Researcher: The target is a HicB family antitoxin from a Weissella type II toxin-antitoxin system: MSANNERVYDVIVHMDEDGAWAEVPAMQGLYAQGEGFYGAVASVQEAVENYLQTSDEVSISENVEREELERNLGPNEHLATIVFDMAKFKKRNSKAVRKNVTVPGYLVEIAKENGDSLSEILAHALEQKYRLI

The starting design is a 67-residue minibinder: EYYNYTLEIDKKGNILSFKSEKADEPVVEPPVKKGDRAIATLQIKSPKPSKKLIKKIIKDLLKLLNQ

Co-folded model of the target and the binder:
């Protein structure tokens, strides 16, 4: 499950005199700027996370061969690689919502006696059911 | 902190609007073509976008408009 949810994207980092910025060839129109090389990489990683949460997969091109990207780099352009676990990013970026459910009382008492969180148990069960863990 | 910029241009590459807002989290969407206009959103952790980045965005938006 986790290996099949991993997404790998090459990033081109531009080290300009005005600052460092990055683009993702597979995600046309995605740009990020940060402080220095590592700041640009961190910023584009956050931008890609947001992009993947809010956009469908149809907006994402096939990766260009890394060798071709390297061959076409200018003197102030550098490659970086970012790796994402899609299920992990969805989990991290979703907000909890309140839902009313009815649970048999004896189960509530068992959870209480064990110090367990019903919401945590429910979330885990949903993750298991949909093979997100 | 993030500065989320929205850049809108026409078919000739003229900037129709260039807005920024301070934000707690990045908002990044694919470039959008609306008739003879194109809109890009970019996320910057500093208040000053690179001039070369802006030129790149305009070039890419014009490419989208001419597809």
């Amino acid at each position: 499950m986790s290996a099949n949810n991993e997404r790998v994207y090459d990033v081109i980092v531009h080290m300009d005199e005005d600052g460092a910025w990055a683009e993702v060839p597979a995600m046309q129109g995605l740009y990020a700027q940060g402080e220095g090389f590592y700041g640009a990489v961190a910023s584009v990683q956050e931008a890609v996370e947001n992009y993947l949460q809010t956009s469908d997969e149809v907006s994402i091109s096939e990766n260009v061969e890394r060798e071709e990207l390297e061959r076409n780099l200018g003197p102030n352009e550098h490659l970086a690689t970012i790796v994402f676990d899609m299920a992990k990013f969805k989990k991290r970026n979703s907000k909890a919502v309140r839902k009313n459910v009815t649970v048999p009382g004896y189960l509530v008492e068992i959870a209480k006696e064990n110090g367990d969180s019903l919401s945590e148990i429910l979330a885990h069960a949903l993750e298991q059911k949909y093979r997100l863990i | 902190e993030y500065y989320n910029y929205t850049l809108e241009i026409d078919k000739k590459g003229n900037i129709l609007s260039f807005k920024s807002e301070k934000a707690d989290e990045p908002v990044v969407e694919p470039p959008v073509k609306k008739g003879d206009r194109a809109i890009a959103t970019l996320q910057i952790k500093s208040p000053k976008p690179s001039k070369k980045l802006i030129k790149k965005i305009i070039k890419d938006l014009l490419k989208l408009l001419n597809q």

What is the site like?

Modeller: It spans target strands carrying Trp21, Glu23, Tyr31 and Gln33, a helical face with Glu46, Ala47, Asn50 and Tyr51, and loop residues including Asp18 and Gly29. Every structure and outcome here is computed, not measured. Each trial mutates the binder and is compared with the parent sequence, the best design so far.

Researcher: Take V27T. This loop valine only grazes target Asn50.

Modeller: The prediction is essentially unchanged, so the parent sequence stays. Threonine makes no lasting target contact, suggesting that little depends on this side chain.

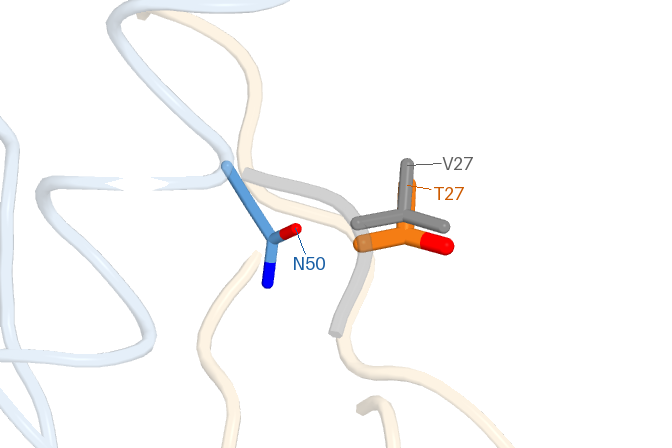
V27T near target Asn50, with the old side chain gray, the new one orange and target residues blue. Each close-up shows one of several predicted models, with close polar atoms joined by dashes; a bond that most other predictions lack is treated as absent in the text.

Researcher: What about I57H? Ile57, in the binder's first helix, rests against target Tyr31.

Modeller: It is computed to be unfavorable and is dropped. The variant has no reliable placement on the target. A polar imidazole may be a poor substitute for hydrocarbon against that ring.

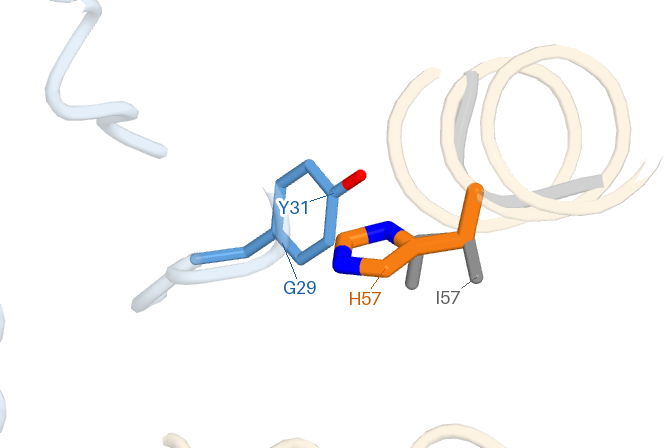
I57H laid onto the earlier design's pose, with target Gly29 and Tyr31.

Researcher: And K48T with K51Y? Both lysines form backbone hydrogen bonds, loop Lys48 to target Gln33 and helical Lys51 to target Asp18.

Modeller: The pair comes out behind in the prediction, and both lysines stay. No dependable pose emerges. Losing positive charge near an acidic patch could matter, but neither mutation can be blamed individually.

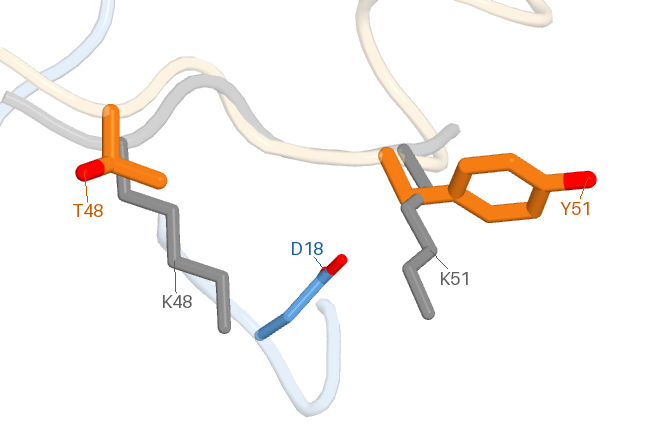
K48T and K51Y, with target Asp18.

Researcher: How does L53F fare? That helical leucine lies against target Trp21 and Tyr31.

Modeller: The predicted effect is negative, so leucine is kept. The binding pose becomes uncertain, perhaps because a rigid ring fits poorly between the two target aromatics.

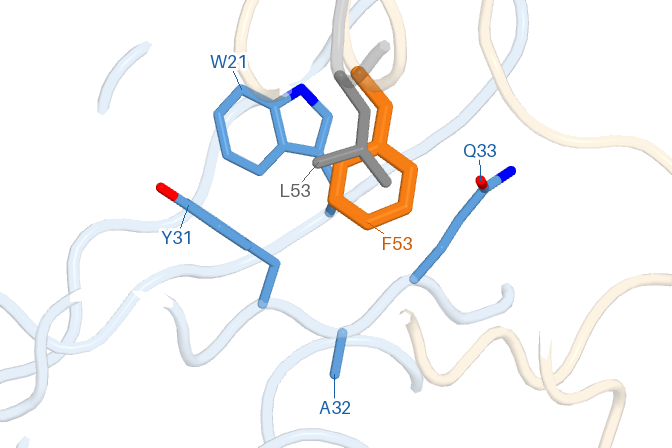
L53F beside target Trp21, Tyr31, Ala32 and Gln33.

Researcher: What does L53Y do in place of the same leucine?

Modeller: This is also computed to be unfavorable and discarded, again without a trustworthy pose. The hydroxyl offers no rescue, and both results suggest a space better shaped for leucine than for a ring.

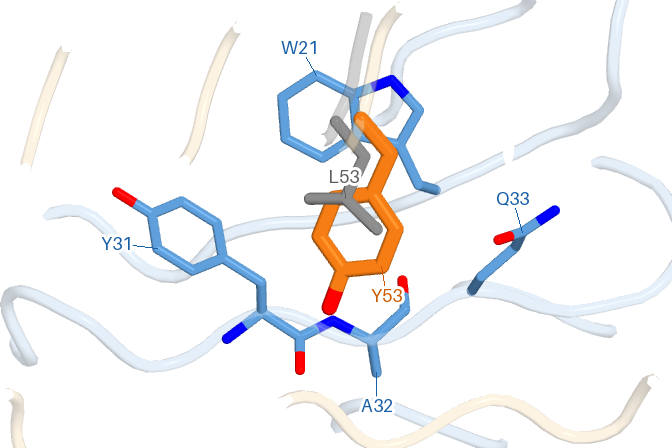
L53Y beside target Trp21, Tyr31, Ala32 and Gln33.

Researcher: Consider the loop mutations V28F and S50A together. Val28 touches target Leu30 and Ala47 and makes a backbone hydrogen bond to target Asn50. Binder Ser50 makes one to target Gln33.

Modeller: Together they come out ahead in the prediction and enter the parent sequence. Phe28 trades the Ala47 and Asn50 contacts for a seat against target Gly29, Leu30 and Tyr51. Ala50 keeps its backbone bond and adds contact with target Asp18. Better nonpolar coverage is plausible, though the credit cannot be divided.

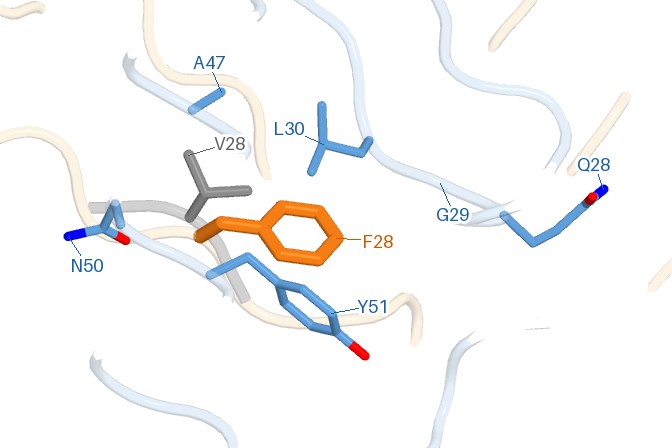
V28F among target Gln28, Gly29, Leu30, Ala47, Asn50 and Tyr51.

Researcher: What about L42H, on the binder's fourth strand? The leucine has no consistent target contact.

Modeller: The predicted effect is positive, and it is carried forward. His42 hydrogen-bonds to the backbone of target Gly29 and leans on Tyr31, so its polar ring probably gains a partner that leucine could not use. Binder Gln43 picks up hydrogen bonds to target Gln33 and Ser43, and binder Pro26 meets target Glu46, while binder Pro31 leaves Gly29.

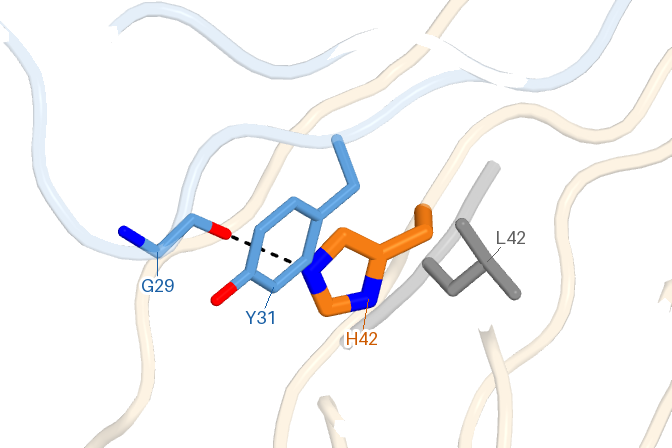
L42H with target Gly29 and Tyr31.

Researcher: And S46I? This loop serine just brushes target Gln33.

Modeller: It comes out behind in the prediction and is set aside. Isoleucine does pack against Gln33, so contacts alone don't explain this. Its branched bulk may strain the loop.

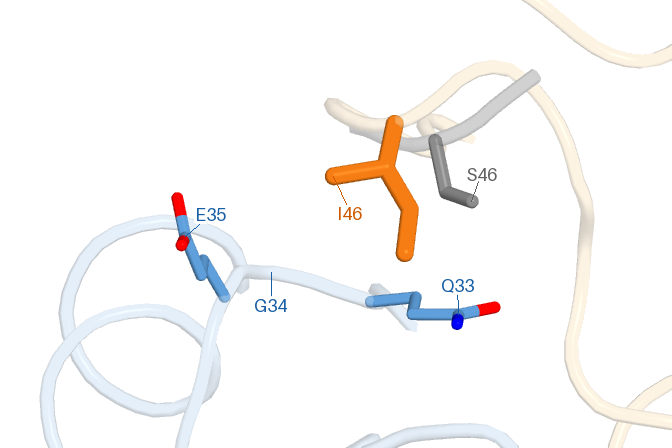
S46I near target Gln33, Gly34 and Glu35.

Researcher: How about V27I, at the valine that skims target Asn50?

Modeller: The predicted effect is neutral, and valine remains. Isoleucine hardly reaches Asn50 either. Like threonine, it suggests a peripheral position.

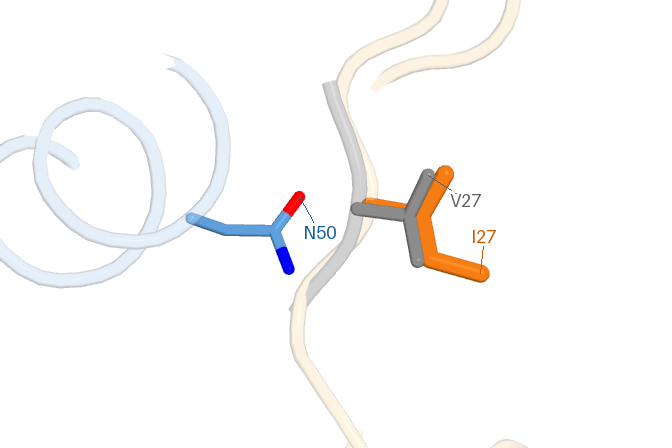
V27I near target Asn50.

Researcher: What happens with Q43P? Gln43, on the binder's fourth strand, pairs backbones with target Gln33 and hydrogen-bonds to target Ser43.

Modeller: It is computed to be favorable and joins the parent sequence. Proline gives up the Ser43 bonds but packs on target Ala32 and keeps the backbone pairing, which its carbonyl can still support. Binder Tyr2, Pro26 and Lys51 gain packing on target Ser43, Ala47 and Asp18 respectively, although binder Lys45 loses its salt bridge to target Glu46. A stiffer strand and closer fit may outweigh the lost polar contacts.

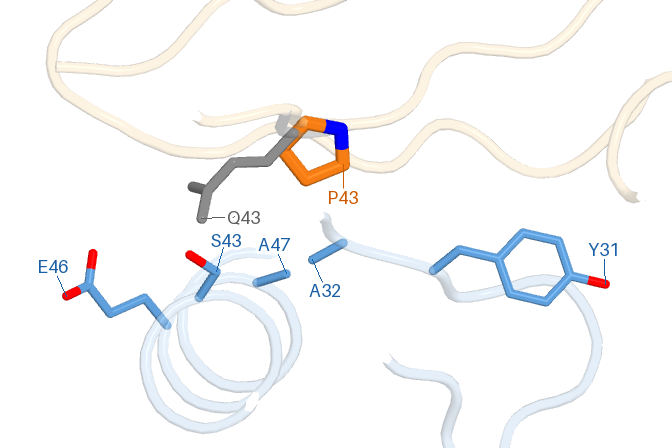
Q43P with target Tyr31, Ala32, Ser43, Glu46 and Ala47.

Researcher: And K56R? This helical lysine lies along target Trp21 and Tyr31 and forms a salt bridge with Glu23.

Modeller: Arginine comes out ahead in the prediction and is adopted. Its partners are the same, so they don't reveal why. The flat guanidinium may suit the aromatic rings better while still pairing with the carboxylate.

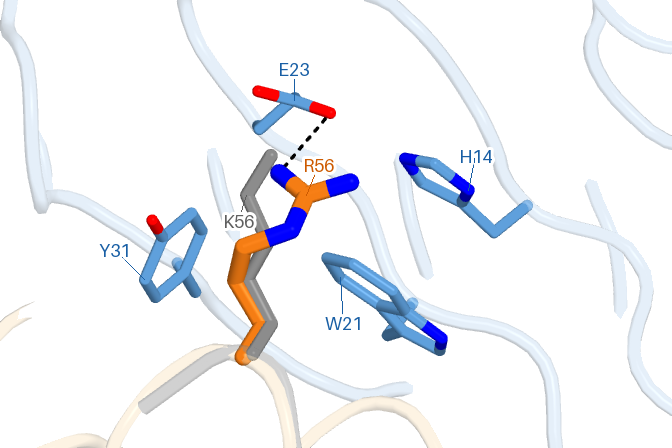
K56R with target His14, Trp21, Glu23 and Tyr31.

Researcher: What does P49Y do? The loop proline has only slight contact with target Gln33.

Modeller: The predicted effect is strongly negative, so proline stays. Tyrosine reaches target Asp18, and binder Lys45 and Ser46 gain hydrogen bonds around target Gln33 and Glu35. But binder Lys48 loses its backbone bond to Gln33, and Ala50 lifts off target Asp18 and Gly19. Proline probably shapes the loop that positions these neighbors.

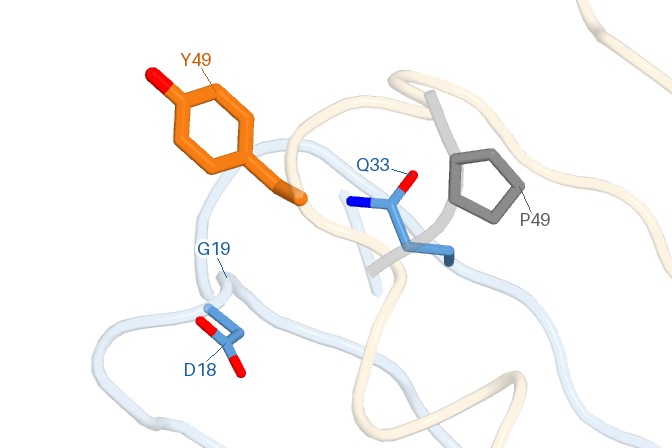
P49Y, with the old binder laid onto the new pose, near target Asp18, Gly19 and Gln33.

Researcher: What about I44V? This strand isoleucine sits against target Gln33.

Modeller: It comes out level in the prediction and isn't retained. Valine preserves the contact, so the extra carbon seems dispensable. The hydrogen bond to target Asn50 passes from binder Pro26 to Glu25.

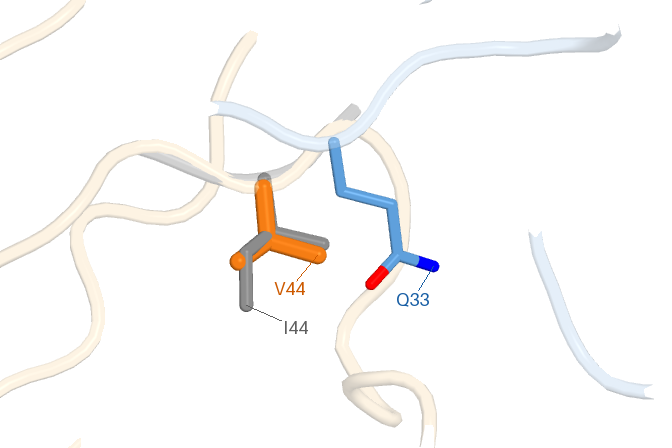
I44V against target Gln33.

Researcher: Take A50W. The loop alanine nestles against target Asp18 and Gly19, with a backbone bond to Gln33.

Modeller: That is computed to be highly unfavorable, and alanine is kept. Tryptophan retains those contacts, packs on target Trp21 and Gln33, and hydrogen-bonds to the Ala20 backbone. Despite other new hydrogen bonds, binder Lys45 loses its backbone pairing with Gln33, Pro26 its bond to target Asn50, and Tyr2 its contact with target Ser43. The large ring may wedge the binder out of position.

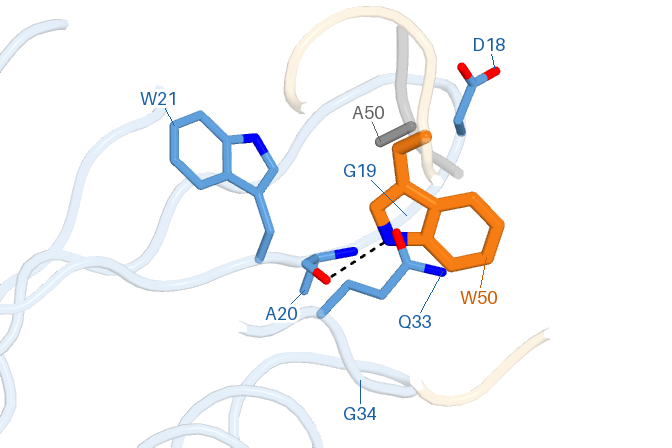
A50W among target Asp18, Gly19, Ala20, Trp21, Gln33 and Gly34.

Researcher: And P26Y? This loop proline rests on target Glu46 and Ala47, its backbone bonded to Asn50.

Modeller: Tyrosine comes out behind in the prediction and is dropped. It touches Ala47 and Asn50 but lacks the backbone bond. Binder Lys45 regains its salt bridge, while Tyr2, Pro30 and Pro43 lose packing on target Ser43, Tyr51 and Ala32 respectively. The compact proline seems to let this whole face sit closer.

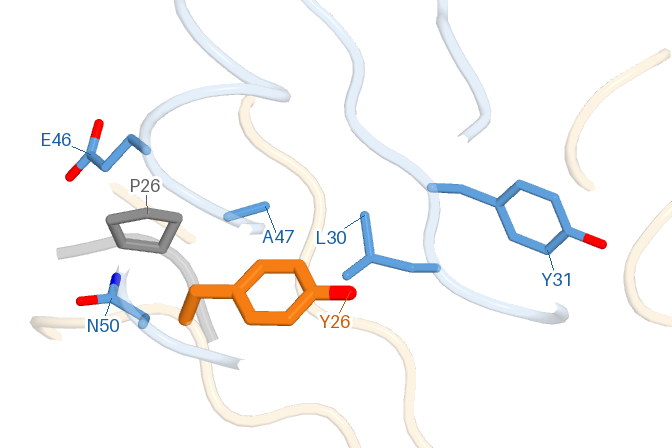
P26Y with target Leu30, Tyr31, Glu46, Ala47 and Asn50.

Researcher: How does S46A fare, at the serine that grazes target Gln33?

Modeller: Its predicted effect is positive, and the parent sequence takes it up. Alanine packs against Gln33, as isoleucine did in an earlier background. The difference is plausibly size, with a methyl making contact without crowding the loop.

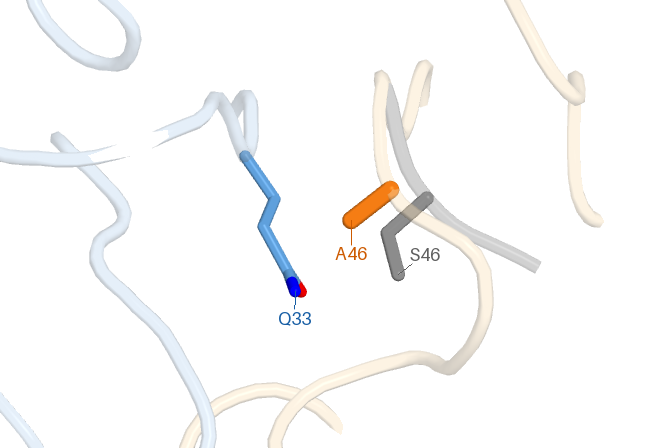
S46A against target Gln33.

Researcher: What about R56Y? The arginine covers target Trp21 and Tyr31 and pairs with Glu23.

Modeller: It is computed to be unfavorable, so arginine remains. Tyrosine keeps both aromatic contacts and adds target His14, but forfeits the salt bridge. Binder Glu25 also replaces Pro26 in bonding to target Asn50. With lysine and arginine both pairing with Glu23, positive charge appears to matter here.

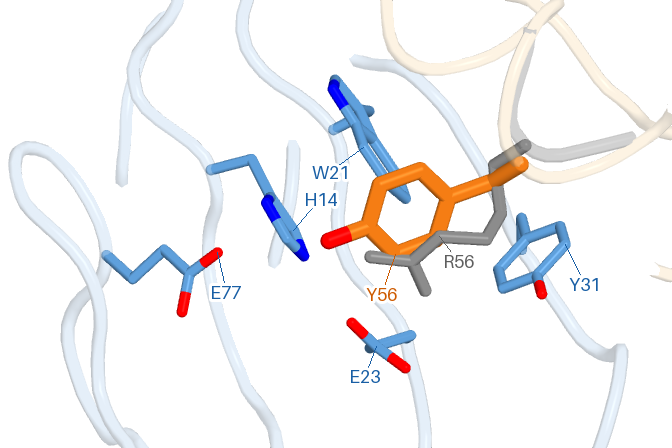
R56Y with target His14, Trp21, Glu23, Tyr31 and Glu77.

Researcher: And P26E, replacing the proline that contacts target Glu46, Ala47 and Asn50?

Modeller: The predicted effect is negative, and proline is retained. Glutamate keeps the backbone bond to Asn50 and hydrogen-bonds to target Ser43, but puts negative charge beside target Glu46. Binder Tyr2 loses its hold on both Ser43 and Glu46. Repulsion may contribute, and since tyrosine also fell behind, proline's shape probably counts too.

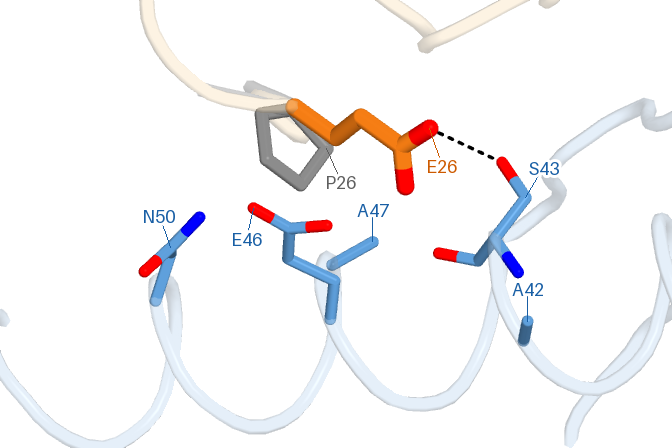
P26E with target Ala42, Ser43, Glu46, Ala47 and Asn50.

Researcher: Which design is best overall?

Modeller: The one carrying V28F, L42H, Q43P, S46A, S50A and K56R. It comes out far ahead of the start in the prediction, with a confidently modelled interface: EYYNYTLEIDKKGNILSFKSEKADEPVFEPPVKKGDRAIATHPIKAPKPAKKLIKRIIKDLLKLLNQ

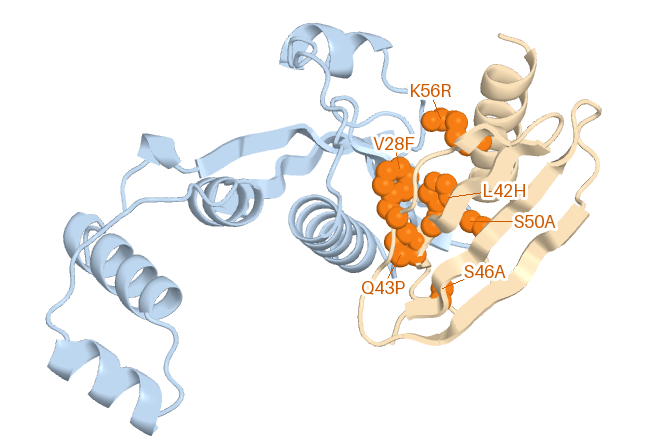
The final complex, with the target pale blue, the binder pale orange and side chains that differ from the start as orange spheres.

Researcher: So what does this target want from a binder?

Modeller: Over target Trp21 and Tyr31, the predictions favor aliphatic side chains at binder positions 53 and 57, with arginine at 56 reaching Glu23. Binder His42 and Asp60 also contact Tyr31, and the histidine bonds to the target's Gly29 backbone.

Around target Gln33, they favor backbone hydrogen bonds from binder positions 43, 45, 48 and 50, with prolines at 43 and 49 and alanines at 46 and 50. Position 44 accepts isoleucine or valine.

Toward the target's helical face, they favor Pro26 against Glu46 and Ala47, supported by binder Tyr2. Phe28, which arrived alongside Ala50, covers target Leu30 and Tyr51, while position 27 tolerates threonine or isoleucine.

The predictions argue against aromatics at binder positions 26, 49, 50, 53 and 56, histidine at 57, bulk at 46, and an acid beside target Glu46. Extra contacts from a larger side chain are a poor trade when they displace the surrounding backbone bonds.